The target is a DUF4890 domain-containing protein from Altibacter, and the sequence used here may be one domain of it. The binder is a 92-residue minibinder. All structures and binding outcomes below are computed, and none has been measured.

Target sequence: MTLIAQTPDVDKKEMRKEMKQKMKDLTPEQAADLETKKLTLALDLSEAQQKEVKVLALEKAKKRKERSSGRQDRAEMTATEMYERKAKMMEERIEHKLKMKKILTEAQYEKWEKMSLTKRRGMKKHPQNRGNSKNK

Starting design sequence: DKDFEKVEKIIEKVLDILIDIYIDVIEKVEKAGPPEARKIVTNAIDFLETMEDEVIEKIKKKGGDDDDAEDAVEYVEESFNFFEMQLLERLQ

Computed backbone of the complex, before any changes:
């Protein structure tokens, strides 16, 4: 164990509590705004595209928060109920993808889809991405 | 076997680490001039994106293809987006 003997830890502890509270208080609206800004930077979204993407990001964030709230109820679900829940989640993801395809240009959509696939492949070797975060 | 209690503990640990990184980076940015501040934030974001990939991989290993694991991945993406945006706001 290492002692941190500097100015009182109160300032850093207060900053930590504030950031933790901000994360806990993050609303679906704020999450959607953040995702939209990240996609705008990555895909060079127009202002019109940003508005439409934000609507979709908001729907996604709300549904995820609702599912998180009901997590313990899932332990009591029947096999049929779990199957129906899984099917609904798959349908929601398909619908989201189709709506994004309508909003984005073909080039933006291909990049968006590639970003999603790359993140989901895990730590296995990526295509040779020199200068990517993998090499830092 | 999928152990979502372990996934939740991974998420809590990651949030603590993200907060620590944010505090450390902000402290350095406050001492830097604008060109150095930009480099500090850019490097921090690159590190966070690498860390995000590793966290998502861990969640997939623990949760597999379960829909709860996919929700956890989306939450992690949201959390990293939040901290990256907080860092970017310091560049202006």
């Amino acid at each position: 164990m290492t002692l941190i003997a500097q100015t009182p830890d109160v300032d850093k502890k207060e900053m930590r509590k504030e950031m933790k509270q901000k994360m806990k208080d993050l609303t679906p609206e704020q999450a959607a705004d953040l995702e939209t800004k990240k996609l705008t930077l990555a895909l060079d979204l127009s202002e019109a595209q940003q508005k439409e993407v934000k609507v979709l990001a908001l729907e996604k964030a709300k549904k995820r928060k609702e599912r998180s709230s009901g997590r313990q109820d899932r332990a009591e679900m029947t096999a049929t109920e779990m199957y129906e829940r899984k099917a609904k989640m798959m349908e929601e993801r398909i619908e989201h993808k189709l709506k994004m395809k309508k909003i984005l240009t073909e080039a933006q959509y291909e990049k968006w889809e590639k970003m999603s696939l790359t993140k989901r492949r895990g730590m296995k070797k990526h295509p040779q991405n020199r200068g990517n975060s993998k090499n830092k | 076997d999928k152990d979502f209690e372990k996934v939740e503990k991974i998420i809590e640990k990651v949030l603590d680490i993200l907060i620590d990184i944010y505090i450390d980076v902000i402290e350095k940015v406050e001492k830097a001039g604008p060109p150095e501040a930009r480099k500090i934030v850019t490097n921090a974001i690159d590190f966070l994106e690498t860390m995000e990939d590793e966290v998502i991989e861990k969640i997939k290993k623990k949760g597999g293809d379960d829909d709860d694991a996919e929700d956890a991945v989306e939450y992690v993406e949201e959390s990293f987006n939040f901290f990256e945006m907080q860092l970017l706001e310091r560049l202006q």

The starting design presents three helices to a strongly basic target surface. On helix 1, Asp16 and Asp20 form salt bridges with target Lys20 and Arg16, Glu8 pairs with target Arg71, and Ile19 and Ile23 lie against target residues that include Arg16. On helix 2, Glu52 pairs with target Lys119. Helix 3 carries the densest set of contacts: Asp67, Asp71 and Glu74 reach target arginines, while Phe82 and Phe83 cover target Met19 and Met23. The design is thus an acidic frame around a smaller greasy patch. Each design below is compared with the baseline, the best design so far.

## Asp20→Phe and Glu52→Asp

The design bearing Asp20→Phe and Glu52→Asp is predicted to underperform the baseline, which stays in place. On helix 1, Asp20 forms a salt bridge with target Arg16, whereas Phe20 makes only slight contact with target Lys12. On helix 2, Asp52 keeps the salt bridge that Glu52 makes with target Lys119. The bridge from binder Glu8 to target Arg71 also disappears. The lost charge opposite Arg16 is a plausible cause, though the mutations are not tested apart.

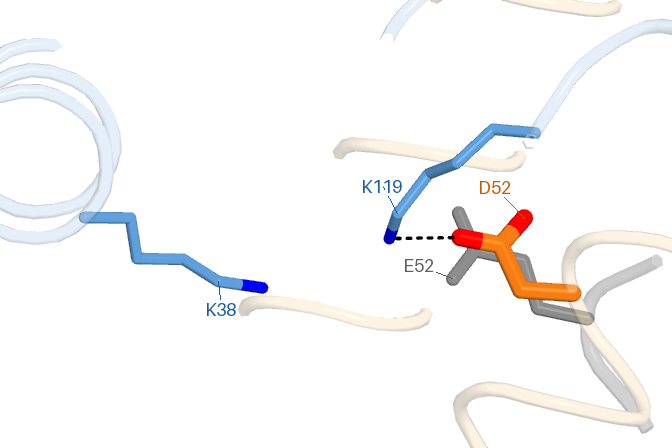
Close-up of Glu52→Asp near target Lys38 and Lys119, with the old side chain in gray, the new one in orange and the target's residues in blue. Throughout, dashed lines are the polar contacts of just the one model drawn; the discussion ignores those that don't recur across predictions.

## Ser79→Gln

The design bearing Ser79→Gln is predicted to engage the target more tightly than the baseline does, and it becomes the new baseline. Ser79, on helix 3, just reaches target Met23. Gln79 lies firmly against it, and binder Ile19 gains contact with the same methionine. The likely reason is size: the longer side chain covers more of Met23. As the only mutation here, Ser79→Gln accounts for the gain.

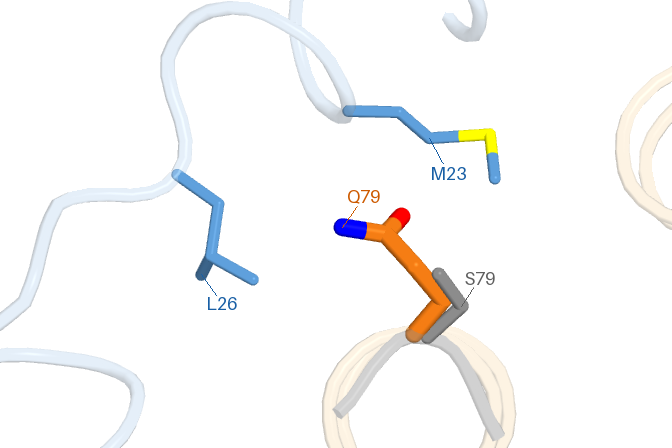
Close-up of Ser79→Gln near target Met23 and Leu26.

## Asp71→Tyr and Tyr75→Trp

Together, Asp71→Tyr and Tyr75→Trp seem to diminish predicted affinity by a large margin, so the baseline is kept. In the baseline, Asp71 on helix 3 sits against target Arg64 and forms salt bridges with target Arg67 and Arg93, while Tyr75 touches Arg64 lightly. The model does not place this variant reliably, so its new contacts cannot be read. Losing the negative charge among three arginines probably contributes, but the share of each mutation is unknown.

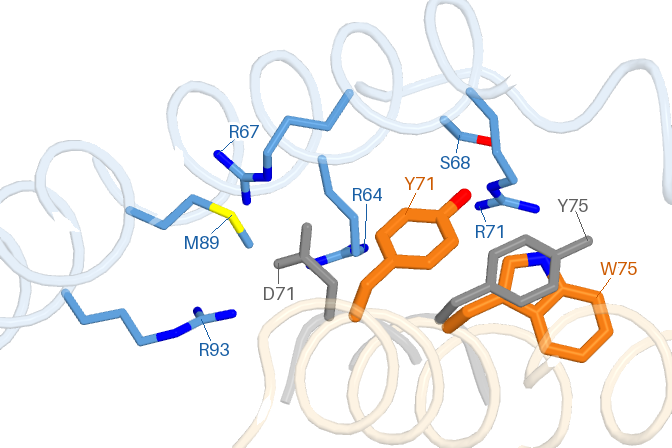
Close-up of Asp71→Tyr and Tyr75→Trp, with the variant laid onto the earlier design's pose, near target Arg64, Arg67, Ser68, Arg71, Met89 and Arg93.

## Tyr22→Phe and Glu27→Asp

All told, the Tyr22→Phe, Glu27→Asp variant is predicted to bind the target no differently, and the baseline stands. On helix 1, Phe22 covers target Met15 and Met19 just as Tyr22 does. Farther along the helix, Glu27 has only a light contact with target Lys12, and Asp27 has no lasting one. A salt bridge between binder Glu74 and target Arg120 is lost without visible cost. The aromatic ring appears to be what matters to the two methionines, not the hydroxyl.

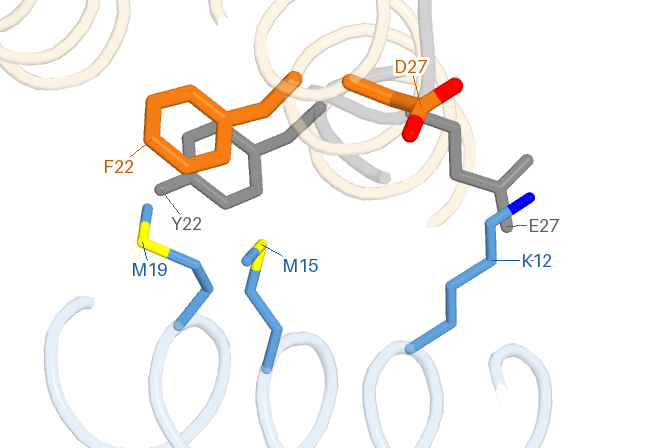
Close-up of Tyr22→Phe and Glu27→Asp near target Lys12, Met15 and Met19.

## Glu8→Ile, Glu27→Leu and Asp67→Tyr

Carrying Glu8→Ile, Glu27→Leu and Asp67→Tyr, the design is probably a weaker binder than the baseline, which is retained. Glu8 on helix 1 pairs with target Arg71, and Ile8 merely grazes it. Leu27 gains contact with target Lys12 and Met15. At the start of helix 3, Asp67 forms a salt bridge with target Arg93. Tyr67 instead lies against target Met89 and Met90 and hydrogen-bonds to the backbone of Met89. The pose shifts, and the salt bridges from binder Glu52 and Glu70 to target Lys119 and Arg120 are lost. Removing three acids from a binder that faces a basic surface is the likely problem.

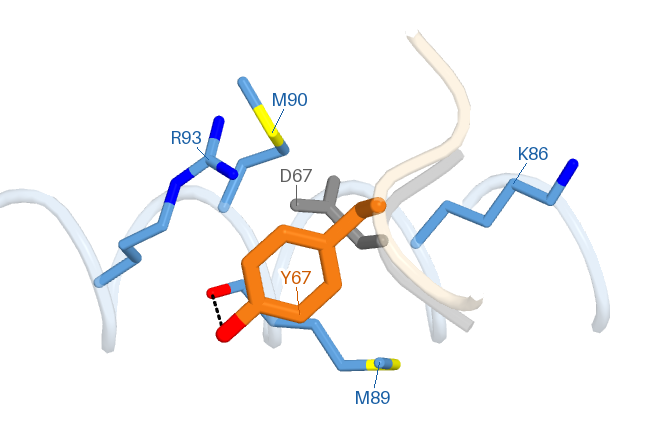
Close-up of Asp67→Tyr near target Lys86, Met89, Met90 and Arg93.

## Lys60→Gln

The design bearing Lys60→Gln is predicted to perform like the baseline, which does not change. Binder Lys60, late in helix 2, has only a slight contact with target Arg120. Gln60 lies against Arg120 and hydrogen-bonds to its backbone, but the salt bridge from binder Glu74 to the same arginine is lost. The gain and the loss may offset each other.

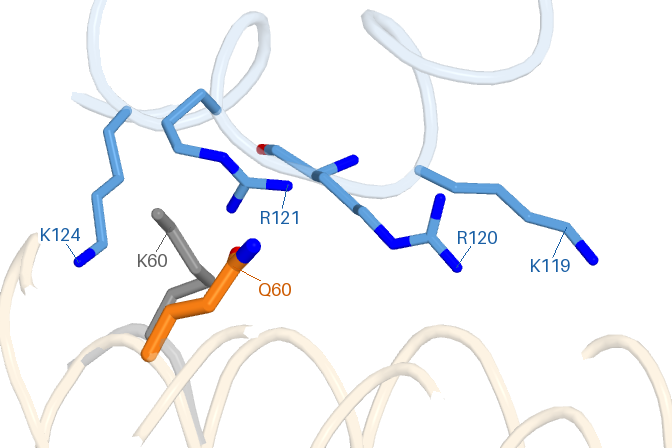
Close-up of Lys60→Gln near target Lys119, Arg120, Arg121 and Lys124.

## Glu57→Gln, Asp67→Pro and Val73→Ile

The design bearing Glu57→Gln, Asp67→Pro and Val73→Ile is predicted to engage the target more tightly than the baseline does, and all three mutations are carried forward. On helix 2, Glu57 makes light contact with target Arg121 and Gly122, while Gln57 sits firmly against Gly122. At the start of helix 3, Pro67 gives up the salt bridge of Asp67 with target Arg93. It keeps the hydrogen bond from its own backbone to Arg93 and spreads over target Lys86, Met89 and Met90. Ile73 meets target Arg120 as Val73 does. Wider nonpolar contact at position 67 may repay the lost charge, but the three effects cannot be separated.

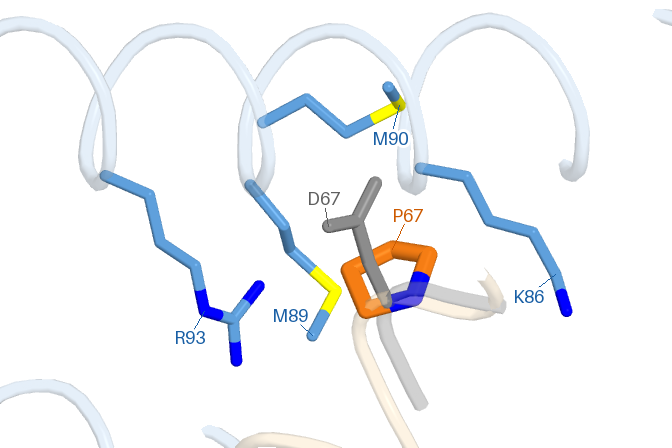
Close-up of Asp67→Pro near target Lys86, Met89, Met90 and Arg93.

## Ile19→Ala and Glu27→Asp

Together, Ile19→Ala and Glu27→Asp seem to enhance predicted affinity, and this design becomes the baseline. On helix 1, Ile19 lies against target Arg16, Met19, Lys20 and Met23, while Ala19 keeps only Arg16. Asp27 also loses the salt bridge of Glu27 with target Lys12. Elsewhere, binder Leu15 gains contact with target Lys24, and binder Gln57 hydrogen-bonds to the backbone of target Lys119. The changed residues touch less than before, so their own contacts do not explain the gain. The smaller alanine may let neighboring residues sit better.

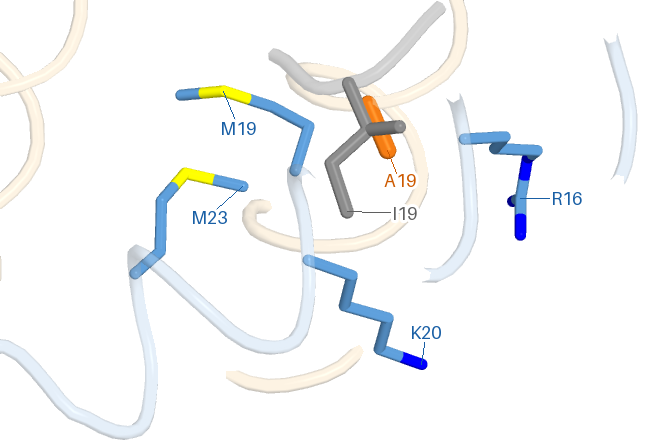
Close-up of Ile19→Ala near target Arg16, Met19, Lys20 and Met23.

## Phe4→Tyr

All told, the Phe4→Tyr variant is predicted to bind the target no differently, and the baseline stays. Near the start of helix 1, Phe4 rests against target Arg74, and Tyr4 does the same. Both side chains are aromatic and similar in size, which fits the unchanged outcome. Binder Gln57 gains a hydrogen bond to the backbone of target Gly122, with no evident benefit.

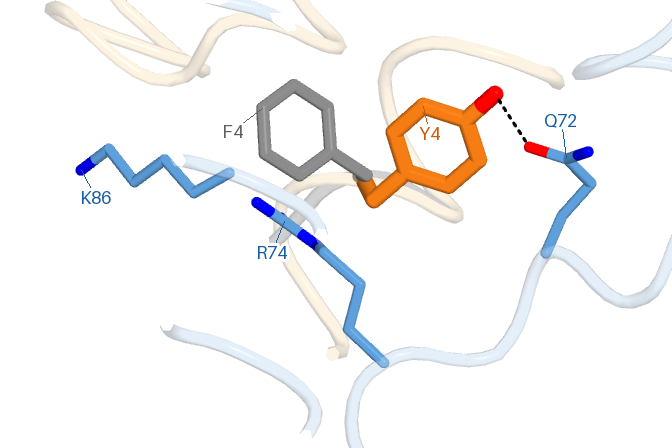
Close-up of Phe4→Tyr near target Gln72, Arg74 and Lys86.

## Asp66→His, Glu74→Gly and Tyr75→Ala

Carrying Asp66→His, Glu74→Gly and Tyr75→Ala, the design is probably a much weaker binder than the baseline, which is kept. Asp66, in the loop before helix 3, forms a salt bridge with target Lys86, whereas His66 moves against target Arg74 and Met82. On helix 3, Glu74 pairs with target Arg64, which Gly74 hardly reaches. Tyr75 and Ala75 both make only light contacts. The pose shifts, and binder Glu52 loses its bridge to target Lys119. The loss of two acids facing basic residues is a reasonable explanation for the group.

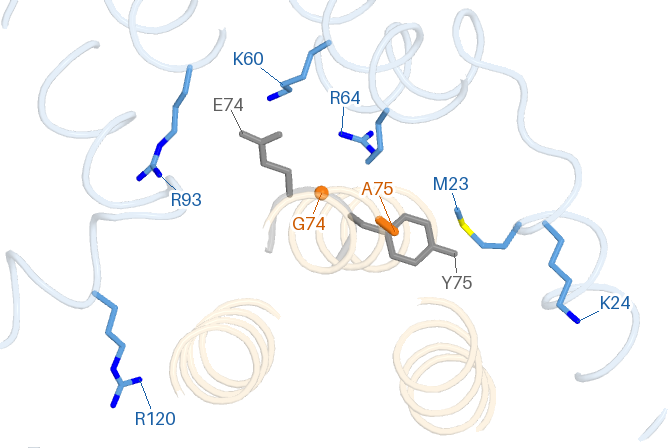
Close-up of Glu74→Gly and Tyr75→Ala near target Met23, Lys24, Lys60, Arg64, Arg93 and Arg120.

## Tyr22→Leu and Asp53→His

The design bearing Tyr22→Leu and Asp53→His is predicted to underperform the baseline by a wide margin, and the baseline remains. On helix 1, Leu22 still covers target Met19, as Tyr22 does. On helix 2, Asp53 forms a salt bridge with target Lys119, while His53 only lies against it. Binder Asp16 also loses its salt bridge with target Arg16. The missing acid at position 53 may weigh most, but the loss of the aromatic ring at position 22 cannot be excluded.

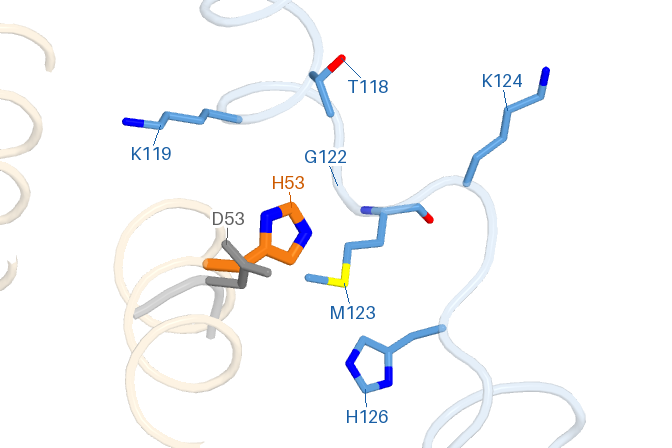
Close-up of Asp53→His near target Thr118, Lys119, Gly122, Met123, Lys124 and His126.

## Glu52→Gln and Asp66→Tyr

The design bearing Glu52→Gln and Asp66→Tyr is predicted to engage the target far less tightly than the baseline does, so it is not carried forward. On helix 2, Glu52 forms a salt bridge with target Lys119, which Gln52 replaces with a hydrogen bond. In the loop, Asp66 pairs with target Lys86, and Tyr66 finds no lasting partner. Binder Ile56 and Gln57 also lose their contacts with Lys119. Both mutations remove a negative charge that faces a lysine, which probably explains much of the drop.

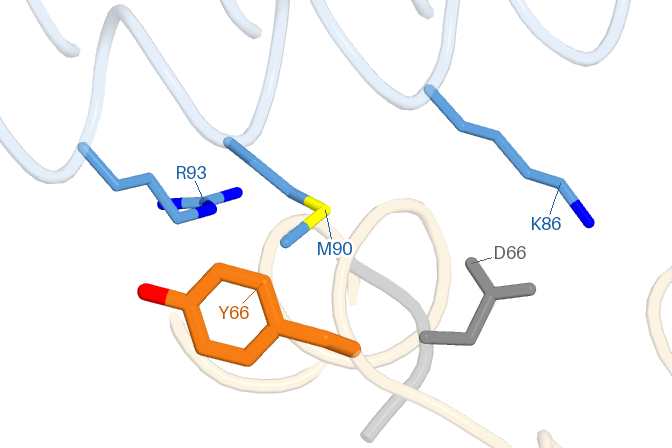
Close-up of Asp66→Tyr near target Lys86, Met90 and Arg93.

## Glu8→Leu, Glu12→Tyr and Asp71→Asn

Together, Glu8→Leu, Glu12→Tyr and Asp71→Asn seem to diminish predicted affinity, and the baseline is unchanged. On helix 1, Glu8 pairs with target Arg71 and Glu12 with target Lys20 and Lys24. Leu8 keeps a faint contact, and Tyr12 keeps none that lasts. On helix 3, Asn71 trades the salt bridges of Asp71 with target Arg67 and Arg93 for hydrogen bonds to Arg67, Ser68 and the backbone of Arg64. Those new bonds apparently do not make up for three lost charges.

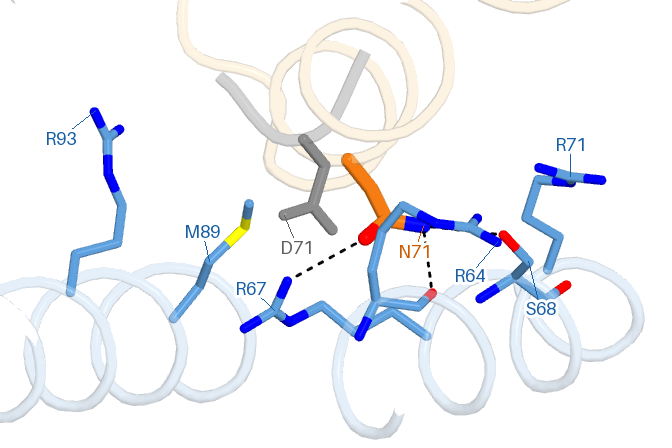
Close-up of Asp71→Asn near target Arg64, Arg67, Ser68, Arg71, Met89 and Arg93.

## Ala19→Lys, Lys60→Phe and Gln79→Val

All told, the Ala19→Lys, Lys60→Phe, Gln79→Val variant is predicted to bind the target much more weakly, and the baseline holds. On helix 1, Ala19 touches target Arg16, while Lys19 turns to target Met19. On helix 2, Phe60 gains contact with target Arg120. On helix 3, Gln79 covers target Met23 and hydrogen-bonds to its backbone, but Val79 scarcely meets it. Binder Asp16 also loses its salt bridge with target Lys20. An added positive charge at position 19, on a basic surface, is one likely fault among the three changes.

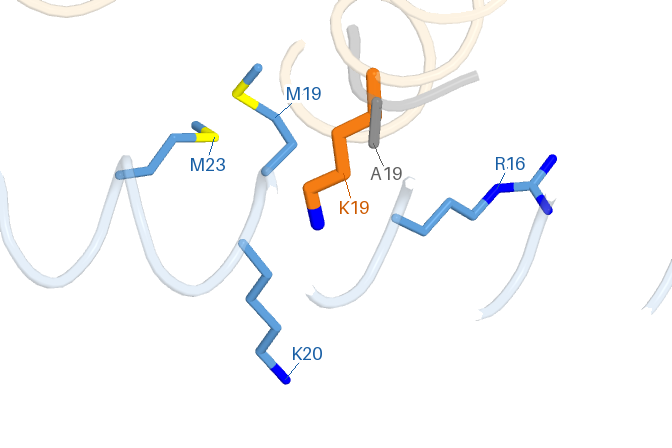
Close-up of Ala19→Lys near target Arg16, Met19, Lys20 and Met23.

## Phe4→Leu and Thr50→Gln

Carrying Phe4→Leu and Thr50→Gln, the design is probably no different a binder from the baseline, which stays. Phe4 on helix 1 rests against target Arg74, and Leu4 makes only a slight contact. On helix 2, neither Thr50 nor Gln50 holds a steady contact with the target. The contact at position 4 therefore seems to contribute little.

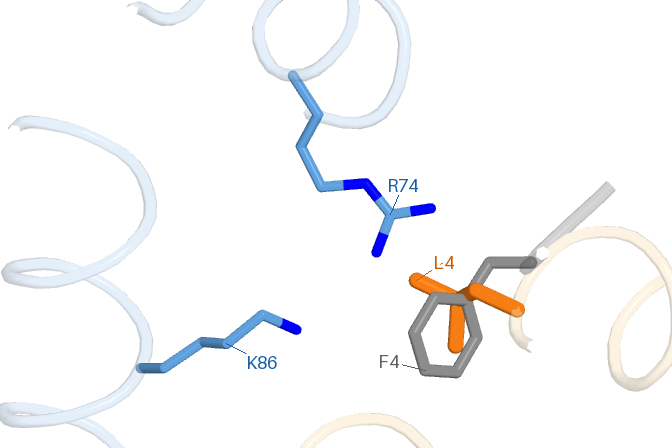
Close-up of Phe4→Leu near target Arg74 and Lys86.

## Leu15→Val and Asp27→Asn

The design bearing Leu15→Val and Asp27→Asn is predicted to underperform the baseline by a wide margin, and the baseline is kept. On helix 1, Leu15 lies against target Met23 and Lys24, while the shorter Val15 meets Met23 and Lys20. Asp27 and Asn27 both touch target Lys12 only lightly. Binder Gln57 also loses a hydrogen bond to the backbone of target Arg120. These modest changes do not account for so large a drop.

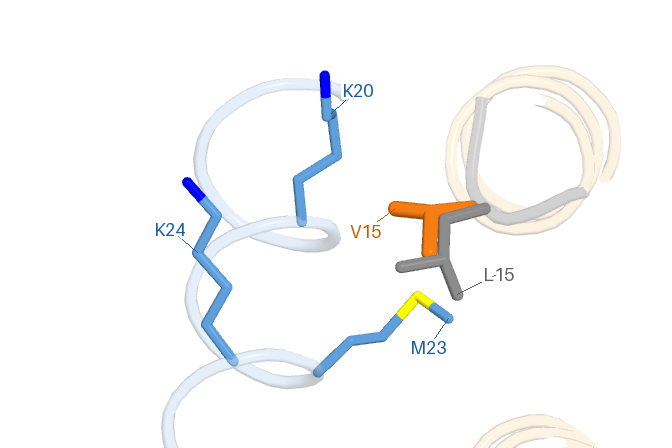
Close-up of Leu15→Val near target Lys20, Met23 and Lys24.

## Leu18→Asn, Gln57→Asp and Glu77→Gln

The design bearing Leu18→Asn, Gln57→Asp and Glu77→Gln is predicted to engage the target far less tightly than the baseline does, and it is set aside. On helix 1, Leu18 covers target Met23, which Asn18 only brushes. On helix 2, Gln57 hydrogen-bonds to the backbone of target Lys119 and Arg120 and sits against target Gly122, while Asp57 retains a slight contact with target Arg121. On helix 3, Gln77 swaps the salt bridge of Glu77 with Arg120 for contact with Lys119. All three positions lose something, and polar Asn18 is probably a poor match for a methionine.

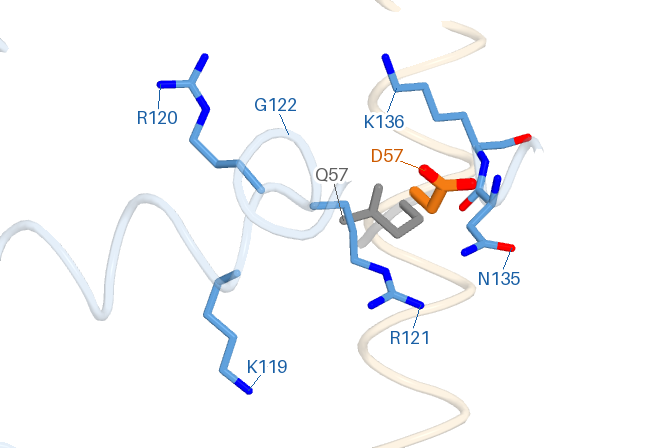
Close-up of Gln57→Asp near target Lys119, Arg120, Arg121, Gly122, Asn135 and Lys136.

## Thr50→Lys and Gln79→Arg

Together, Thr50→Lys and Gln79→Arg seem to leave predicted affinity intact, and the baseline stays. On helix 2, Lys50 finds no steady target contact, and neither does Thr50. On helix 3, Arg79 still covers target Met23 and hydrogen-bonds to its backbone, as Gln79 does, and it adds contact with target Leu26. A long side chain with a polar end appears to be enough at position 79.

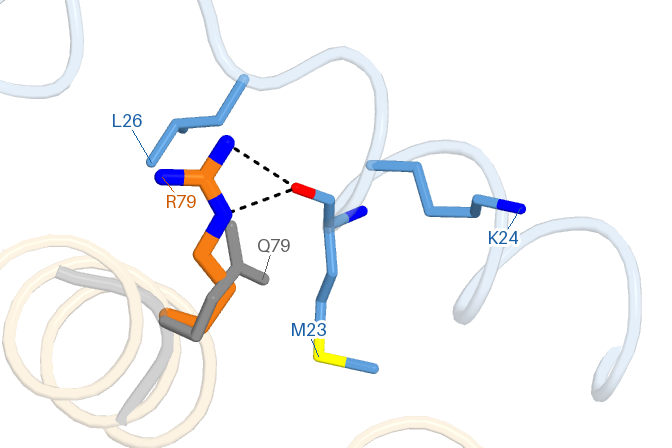
Close-up of Gln79→Arg near target Met23, Lys24 and Leu26.

## The best design

The best design is the baseline that carries Ser79→Gln, Glu57→Gln, Asp67→Pro, Val73→Ile, Ile19→Ala and Glu27→Asp. It is predicted to bind far better than the starting design, and its modelled interface is confident.

Final design sequence: DKDFEKVEKIIEKVLDILADIYIDVIDKVEKAGPPEARKIVTNAIDFLETMEDEVIQKIKKKGGDDPDAEDAIEYVEEQFNFFEMQLLERLQ

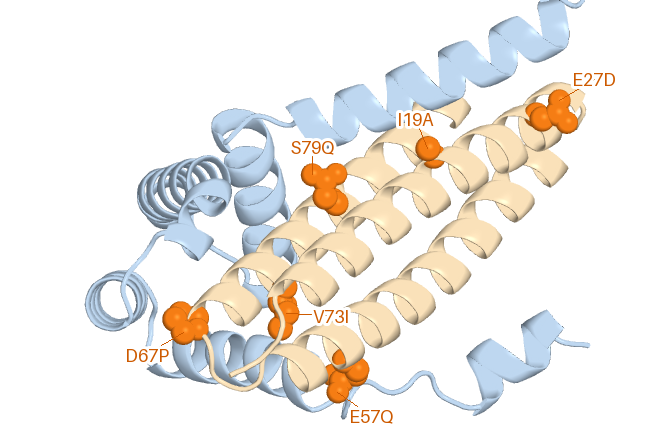
The whole final complex, with the target in pale blue, the binder in pale orange and the side chains that differ from the start as orange spheres.

## What this target wants from a binder

The predictions favor a binder that meets this basic surface with well-placed acids. Glu8, Glu12 and Asp20 on helix 1, Glu52 and Asp53 on helix 2, Asp66 in the loop, and Asp71, Glu74 and Glu77 on helix 3 all face target lysines or arginines. Every design that replaces one of them with an uncharged residue or histidine is predicted to be weaker, though always alongside other mutations. The rule has limits: Gln57 and Pro67 replace acids within a group that improves the prediction, and Asp57 appears in a group that worsens it.

Around target Met19 and Met23, the predictions favor leucine at positions 15 and 18 and an aromatic residue at position 22. Position 79 needs reach and a polar end, as in glutamine or arginine. Serine there is predicted to be weaker, and valine appears only in a much weaker group. Position 19 seems to suit a small alanine, while lysine there risks repulsion. Positions 4 and 50 tolerate every change tried, so effort is better spent elsewhere. Only Ser79→Gln, Lys60→Gln and Phe4→Tyr are tested alone, so the other lessons remain tentative.